Mutations of a nanobody designed against thioredoxin

Target, a eukaryotic thioredoxin: MSVIHIKSAAEFDTYLSKGKCAVDFTAVWCGPCQFIGPKFDALSKKYTTIQFLKVDVDEVAEIAERLAISAMPTFCFFDNGQQSVSQLVGANEKELDRKLTELESS

Starting nanobody: QVQLVESGGGLVQAGGSLRLSCAASGSTSNIKRMGWYRQAPGKQRELVAAITKSGIILYADSVKGRFTLSRDNAKNTVYLQMNSLKPEDTAVYYCNVLLEREYWGQGTQVTVSS

Folding the sequences together gives this model.
């Protein structure tokens, strides 16, 4: 409910323009992505000032292309369209939580 | 409709190399992902490596550092370079392509003798 499944690059850009966003680049066939996905969803309830977005790279390839995403899962963190916190590559829940705290306080 | 042509399998001694190829033809303008799965006797089919339309590559942990997936977009072809082969790599290798649904090759046998 609090996680938004992005359907287009235009929708993505609209959300990025509106405050703090955390983005999960994922695919259904990616094992590590499926492991961390529910944890990302749970964290969306902890960090209510951050918009949680999911981008399926098979459904909306151009976003991953624009951001030069080269691995999955990758988590990106934006504040009004700017990457204020460095991205996280890999399925590391503790580091994901830490970066979300960093984004919230930035 | 999409047709997949696999080649490159065979018998090789442990430590050896093989290169698999899979060419997609037909209505290929919207390929979202191409890659390889494998199935050993008595085991479930597992992902080996795949590349997305945007160029993201994912490898199974068991093959990282030994296998390399590459793509020739002009030919709609993916190649799997398999180095440092082990007996546990013995399996039927299936090409997999995602468009509106998944398409599967007929499989090519890879046998690694000790």
């Amino acid at each position: 409910m609090s996680v938004i499944h992005i359907k287009s690059a235009a929708e993505f850009d609209t959300y990025l323009s509106k405050g703090k966003c955390a983005v999960d680049f994922t695919a259904v066939w990616c094992g590590p992505c499926q492991f961390i996905g529910p944890k990302f969803d749970a964290l969306s309830k902890k960090y209510t000032t951050i918009q949680f977005l999911k981008v399926d790279v098979d459904e909306v390839a151009e976003i991953a292309e624009r951001l030069a995403i080269s691995a999955m899962p990758t988590f990106c963190f934006f504040d009004n369209g700017q990457q204020s916190v460095s991205q996280l590559v890999g399925a590391n829940e503790k580091e994901l939580d830490r970066k979300l705290t960093e984004l919230e306080s930035s | 409709q999409v047709q997949l042509v696999e080649s490159g399998g065979g018998l090789v001694q442990a430590g050896g190399s093989l290169r698999l190829s899979c060419a997609a033809s037909g209505s290929t303008s919207n390929i979202k992902r191409m890659g390889w799965y494998r199935q050993a006797p008595g085991k479930q089919r597992e992902l080996v490596a795949a590349i997305t339309k945007s160029g993201i590559i994912l490898y199974a942990d068991s093959v990282k550092g030994r296998f390399t997936l590459s793509r020739d977009n002009a030919k709609n072809t993916v190649y799997l370079q398999m180095n440092s082969l082990k007996p546990e790599d013995t399996a039927v290798y299936y090409c997999n392509v995602l468009l509106e649904r998944e398409y599967w090759g007929q499989g090519t046998q890879v046998t690694v003798s000790s």

The site comprised the target's loop residues Trp29, Cys30, Val57, Asp58 and Ile69 to Met72, with helical Ala61 and Glu65. The binder met it mainly through CDR2, with Arg33 (CDR1), Leu47 (framework) and Leu98 (CDR3) also in contact. Residues were numbered sequentially along each chain, not by an antibody scheme. All structures and binding outcomes were computed, and none was measured. Each mutant was built from, and compared with, the best design so far, called the template.

Mutant 1. Phenylalanine was put in place of the binder's Ser54, a CDR2 residue that lay against target Glu65. Once this mutation was adopted, the binder was predicted to hold the target far more loosely. No reliable complex emerged. A large nonpolar ring probably fitted poorly beside the charged helix surface.

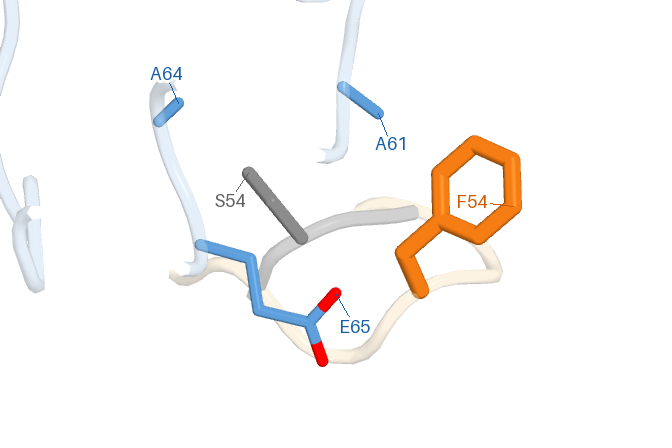
Phenylalanine in place of Ser54 near target Ala61, Ala64 and Glu65, with the old side chain gray, the new one orange and target residues blue. Throughout, dashed lines are the polar contacts of just the one model drawn; the text counts only contacts that most of the models share.

Mutant 2. Lysines were introduced in place of two CDR2 residues: Ile57, which grazed target Ser70, and Leu58, which rested on target Trp29 and Cys30. In their presence, predicted binding appeared greatly diminished. The binder's placement became uncertain. A charge against that nonpolar patch may have been costly, but the two mutations could not be judged separately.

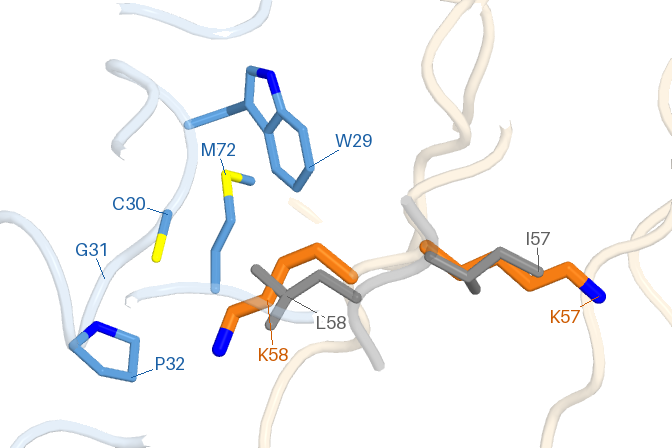
Lysines in place of Leu58 and Ile57, with target Trp29, Cys30, Pro32 and Met72.

Mutant 3. The binder received valine in place of Thr52, which contacted target Trp29 and Val57, and isoleucine in place of Leu98, which contacted target Asp58. Toward the target, this mutant was predicted to be much the weaker binder. It had no dependable docking arrangement. Either the lost hydroxyl or the altered branching could have been responsible.

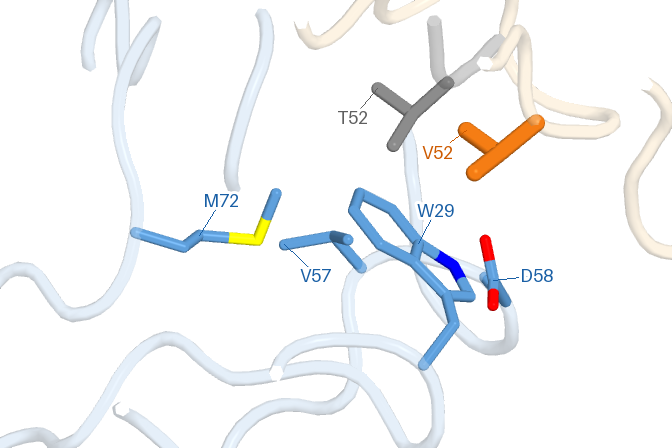
Valine in place of Thr52, with target Trp29, Val57, Asp58 and Met72.

Mutant 4. Tyrosine was tested in place of the binder's Ile57, which only brushed target Ser70. Swapping it in left a far weaker binder in the prediction. The complex could not be modelled with confidence. So marginal a contact did not explain the loss, and isoleucine may instead have supported the shape of CDR2.

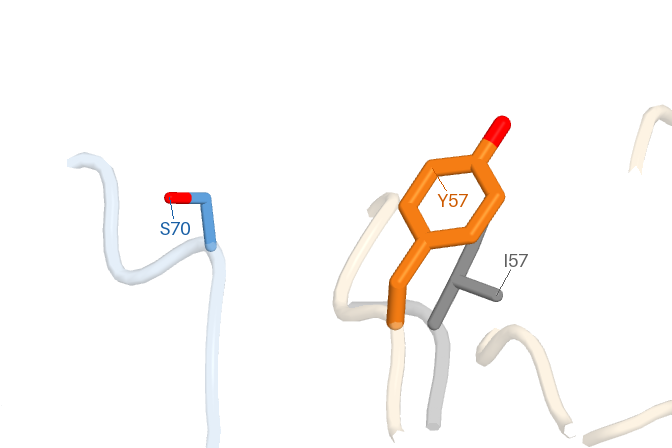
Tyrosine in place of Ile57, with target Ser70.

Mutant 5. Glutamine went in place of the binder's Ile56, a CDR2 residue nestled among target Val57, Ile69, Ser70, Ala71 and Met72. With this mutation adopted, the binder was expected to bind far more loosely. No clear binding mode remained. A flexible, polar side chain was probably a poor match for this largely hydrophobic pocket.

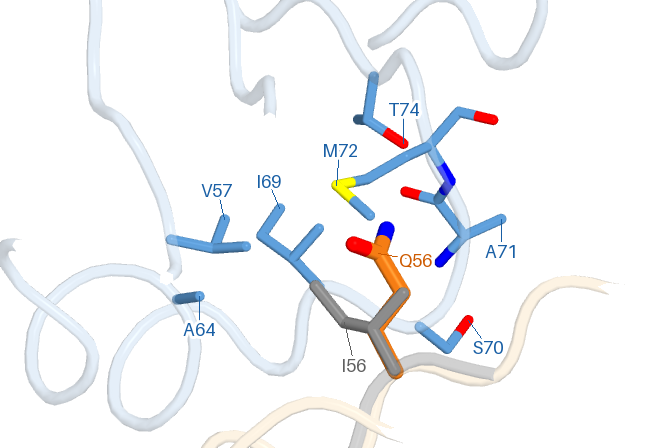
Glutamine in place of Ile56, overlaid on the template's pose, with target Val57 and Ile69 to Met72.

Mutant 6. Threonine was put in place of the binder's Arg33, which lay against target Trp29 and formed a salt bridge with target Asp58. In its presence, computed binding appeared sharply diminished. The model gave no trustworthy complex. Threonine presumably lacked the length to cover the tryptophan, and it removed a positive charge near an acidic residue.

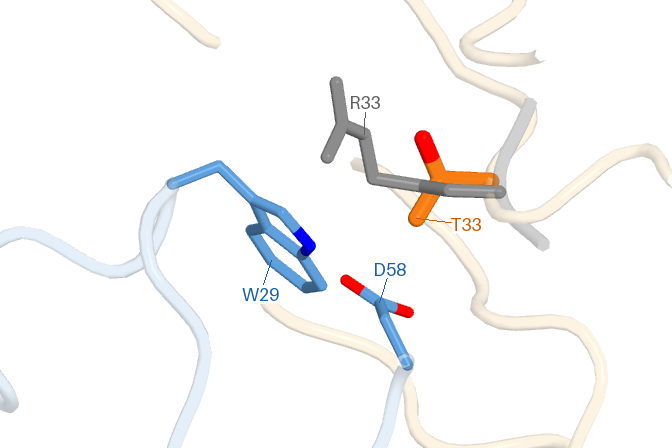
Threonine in place of Arg33, with target Trp29 and Asp58.

Mutant 7. The binder received valine in place of Thr28, a CDR1 residue with no lasting target contact, and methionine in place of Leu58, which touched target Trp29 and Cys30. This mutant was predicted to be the stronger binder and became the template. Val28 stayed clear of the target, whereas Met58 kept both contacts and also reached target Pro32 and Met72. A longer, flexible nonpolar chain plausibly suited that patch, although neither mutation was tested alone.

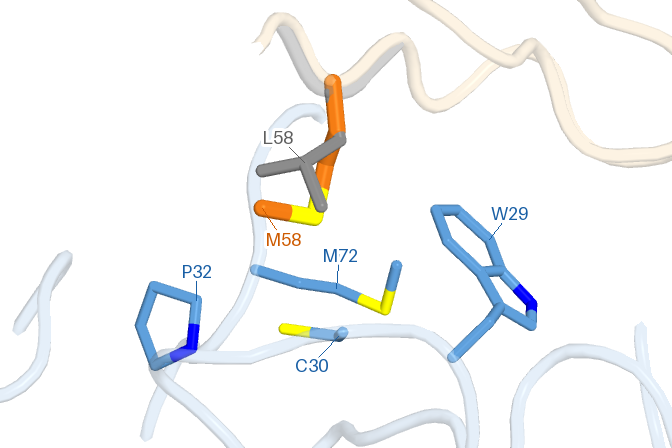
Methionine in place of Leu58, with target Trp29, Cys30, Pro32 and Met72.

Mutant 8. Valine was tested in place of the binder's Arg33, the partner of target Trp29 and Asp58. Swapping it in left a much weaker predicted binder. No convincing complex formed in the model. Together with the threonine result, this suggested that short, uncharged side chains served poorly here, whether polar or not.

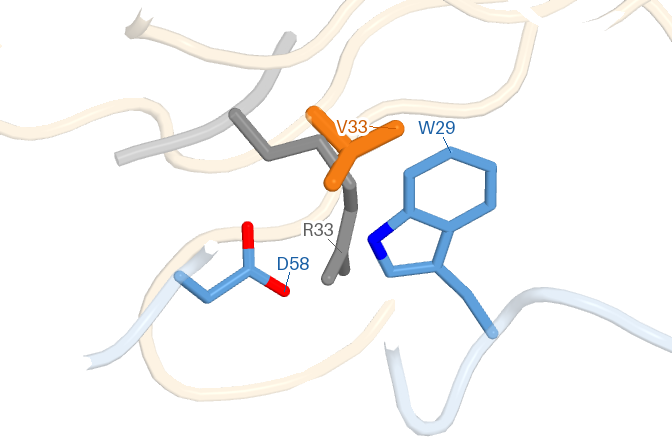
Valine in place of Arg33, with target Trp29 and Asp58.

Mutant 9. Asparagine went in place of the binder's Lys32, a CDR1 residue that lightly touched target Asp58. Once it was adopted, the binder was predicted to bind more loosely. Asn32 still skimmed the aspartate, but the binder's Thr52 lost contact with target Val57. Removing a positive charge near the aspartate may have let the binder shift.

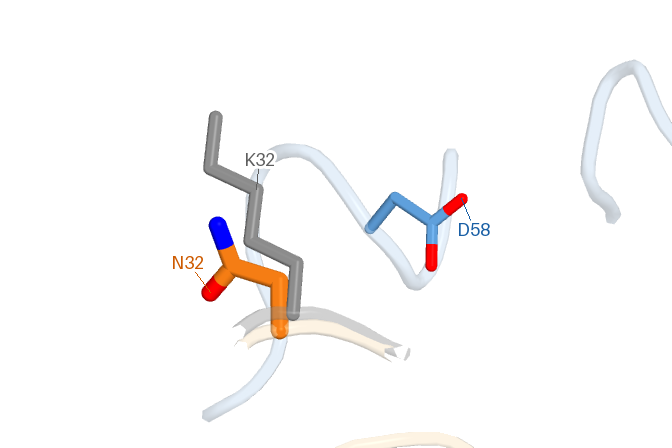
Asparagine in place of Lys32, with target Asp58.

Mutant 10. Threonine was put in place of the binder's Lys53, which leaned from CDR2 onto target Ala61. In its presence, modelled binding appeared greatly diminished. Thr53 made no persistent contact, and the binder's Thr52 and Met58 parted from target Val57 and Met72, respectively. Lysine's reach to the helix probably helped seat the whole loop.

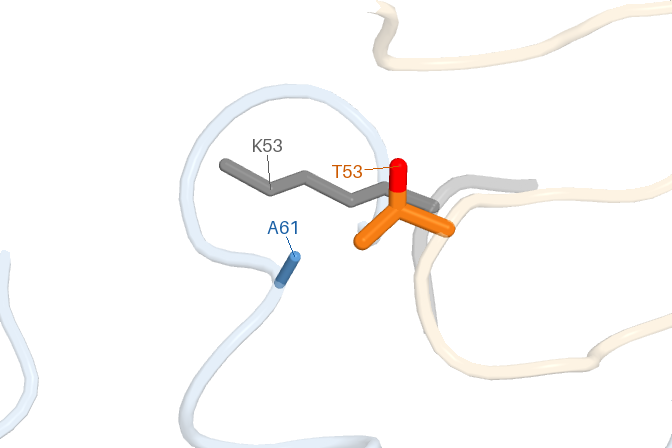
Threonine in place of Lys53, with target Ala61.

Mutant 11. Tryptophan was introduced in place of the binder's Ser54, which in this template touched target Ala64 and Glu65. The mutant was predicted to be by far the weaker binder. Its position on the target was unresolved. As with phenylalanine, there was probably too little room for an aromatic ring against the helix.

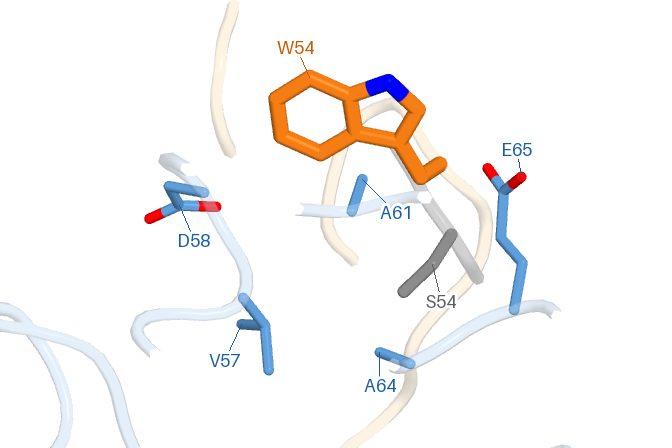
Tryptophan in place of Ser54, with target Ala61, Ala64 and Glu65.

Mutant 12. Tyrosine was tested in place of the binder's Ile56, in the pocket formed by target Val57 and Ile69 to Met72. Swapping it in left a binder expected to be far weaker. No reliable arrangement was found. The rigid ring was probably too large for a space that isoleucine fitted.

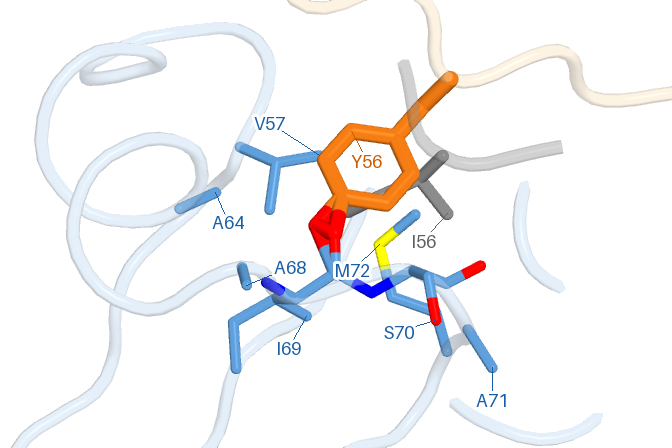
Tyrosine in place of Ile56, with target Val57, Ala64 and Ala68 to Met72.

Mutant 13. Glutamine went in place of the binder's Met58, which spanned target Trp29, Cys30, Pro32 and Met72. With this mutation adopted, the binder was predicted to hold the target more loosely. Gln58 retained only the Trp29 contact. Because the two side chains are similar in length, the result suggested that this patch preferred nonpolar chemistry.

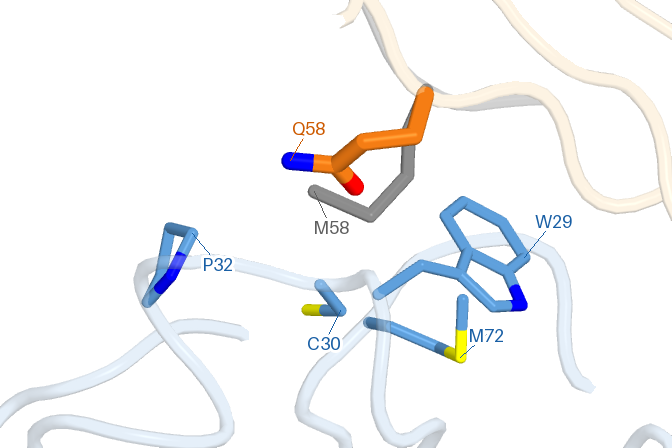
Glutamine in place of Met58, with target Trp29, Cys30, Pro32 and Met72.

Mutant 14. Threonine was put in place of the binder's Ile57, at the fringe of target Ser70. In its presence, predicted binding appeared much diminished. Thr57 still brushed the serine, but the binder's Thr52 and Lys53 lost target Val57 and Ala61, respectively. These indirect losses were consistent with isoleucine holding CDR2 in shape.

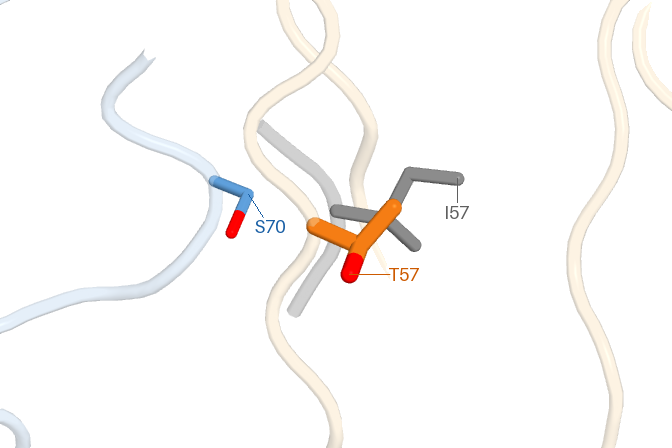
Threonine in place of Ile57, with target Ser70.

Mutant 15. Leucine was introduced in place of the binder's Ile56, which contacted target Val57 and Ile69 to Met72. Toward the target, this mutant was computed to be much the weaker binder. It could not be docked with confidence. Leucine matches isoleucine in size and hydrophobicity, so the position of the branch probably mattered.

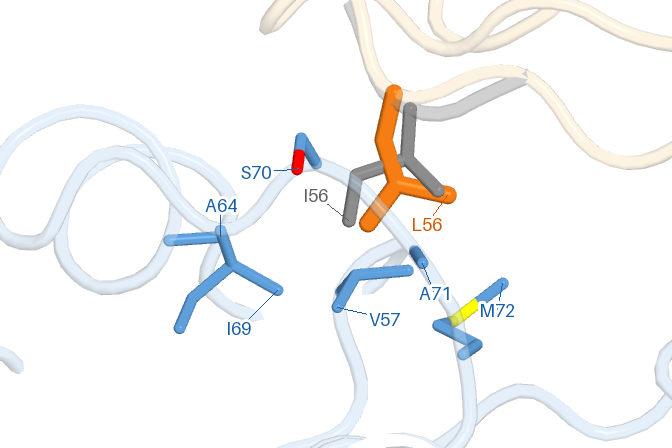
Leucine in place of Ile56, with target Val57, Ala64 and Ile69 to Met72.

Mutant 16. Threonine was tested in place of the binder's Ile56, between target Val57 and the Ile69 to Met72 loop. Swapping it in left a far weaker predicted binder. The complex was again uncertain. Threonine branches at the same carbon as isoleucine, but it was probably too small and polar to fill the pocket.

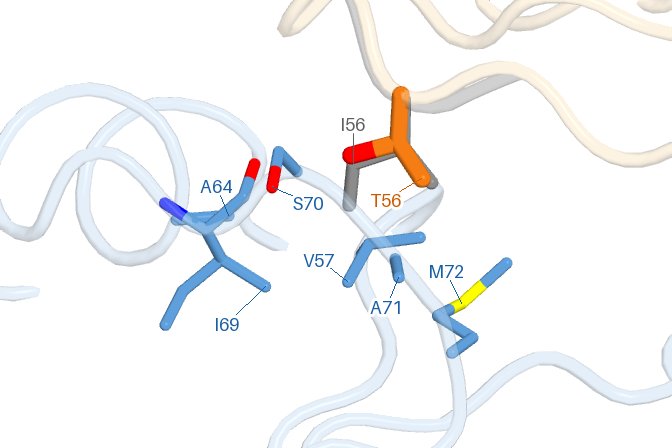
Threonine in place of Ile56, overlaid on the template's pose, with target Val57 and Ile69 to Met72.

Mutant 17. Serine went in place of the binder's Ile56, in the same pocket beside target Val57 and Met72. Once it was adopted, the binder was expected to bind far more loosely. No credible binding mode was obtained. Serine presumably left the nonpolar surface largely uncovered.

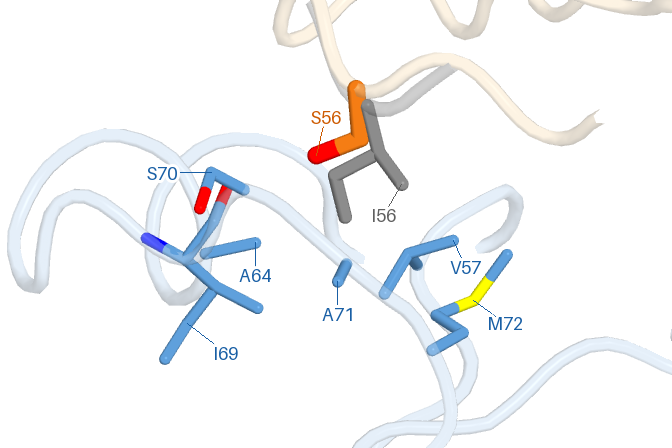
Serine in place of Ile56, overlaid on the template's pose, with target Val57 and Ile69 to Met72.

Mutant 18. Lysine was put in place of the binder's Arg33, which rested on target Trp29 and paired with target Asp58. In its presence, predicted binding appeared greatly enhanced, and this mutant became the template. Lys33 kept the tryptophan contact without forming the salt bridge, while the binder's Lys32 now settled against Asp58. The bridge was therefore apparently dispensable. Unlike threonine and valine, lysine preserved length and charge, and its slimmer tip may have made room for its neighbor.

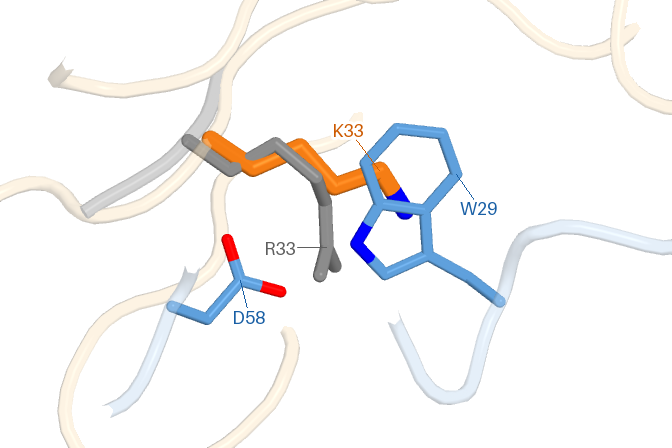
Lysine in place of Arg33, with target Trp29 and Asp58.

Mutant 18 was the best design overall. It carried Val28, Lys33 and Met58, had a confidently modelled interface, and was predicted to bind far better than the starting nanobody.

Final nanobody: QVQLVESGGGLVQAGGSLRLSCAASGSVSNIKKMGWYRQAPGKQRELVAAITKSGIIMYADSVKGRFTLSRDNAKNTVYLQMNSLKPEDTAVYYCNVLLEREYWGQGTQVTVSS

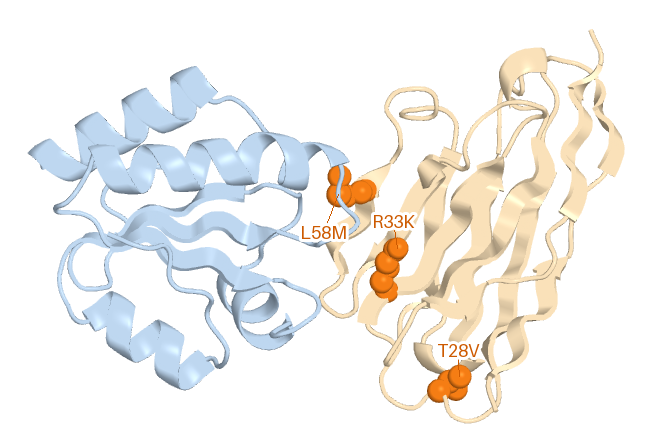
The final complex, with the target pale blue, the binder pale orange and side chains that differ from the start as orange spheres.

The predictions favored a binder that surrounded target Trp29, here with Lys33, Leu47, Ala50, Thr52 and Met58, and filled the pocket between target Val57 and Met72 with Ile56. That pocket was selective, since smaller, polar, aromatic and differently branched replacements all fared far worse. Binder position 58 favored a flexible nonpolar chain reaching target Pro32 and Met72. Around target Asp58 and Ala61, the predictions favored long, positively charged side chains at binder positions 32, 33 and 53, with lysine preferred to arginine at 33. They also favored keeping a small serine at 54 and isoleucine at 57, despite the latter's slight contact. They disfavored aromatic rings at binder positions 54, 56 and 57, polar groups at 56 and 58, and shorter, uncharged residues in place of the three lysines.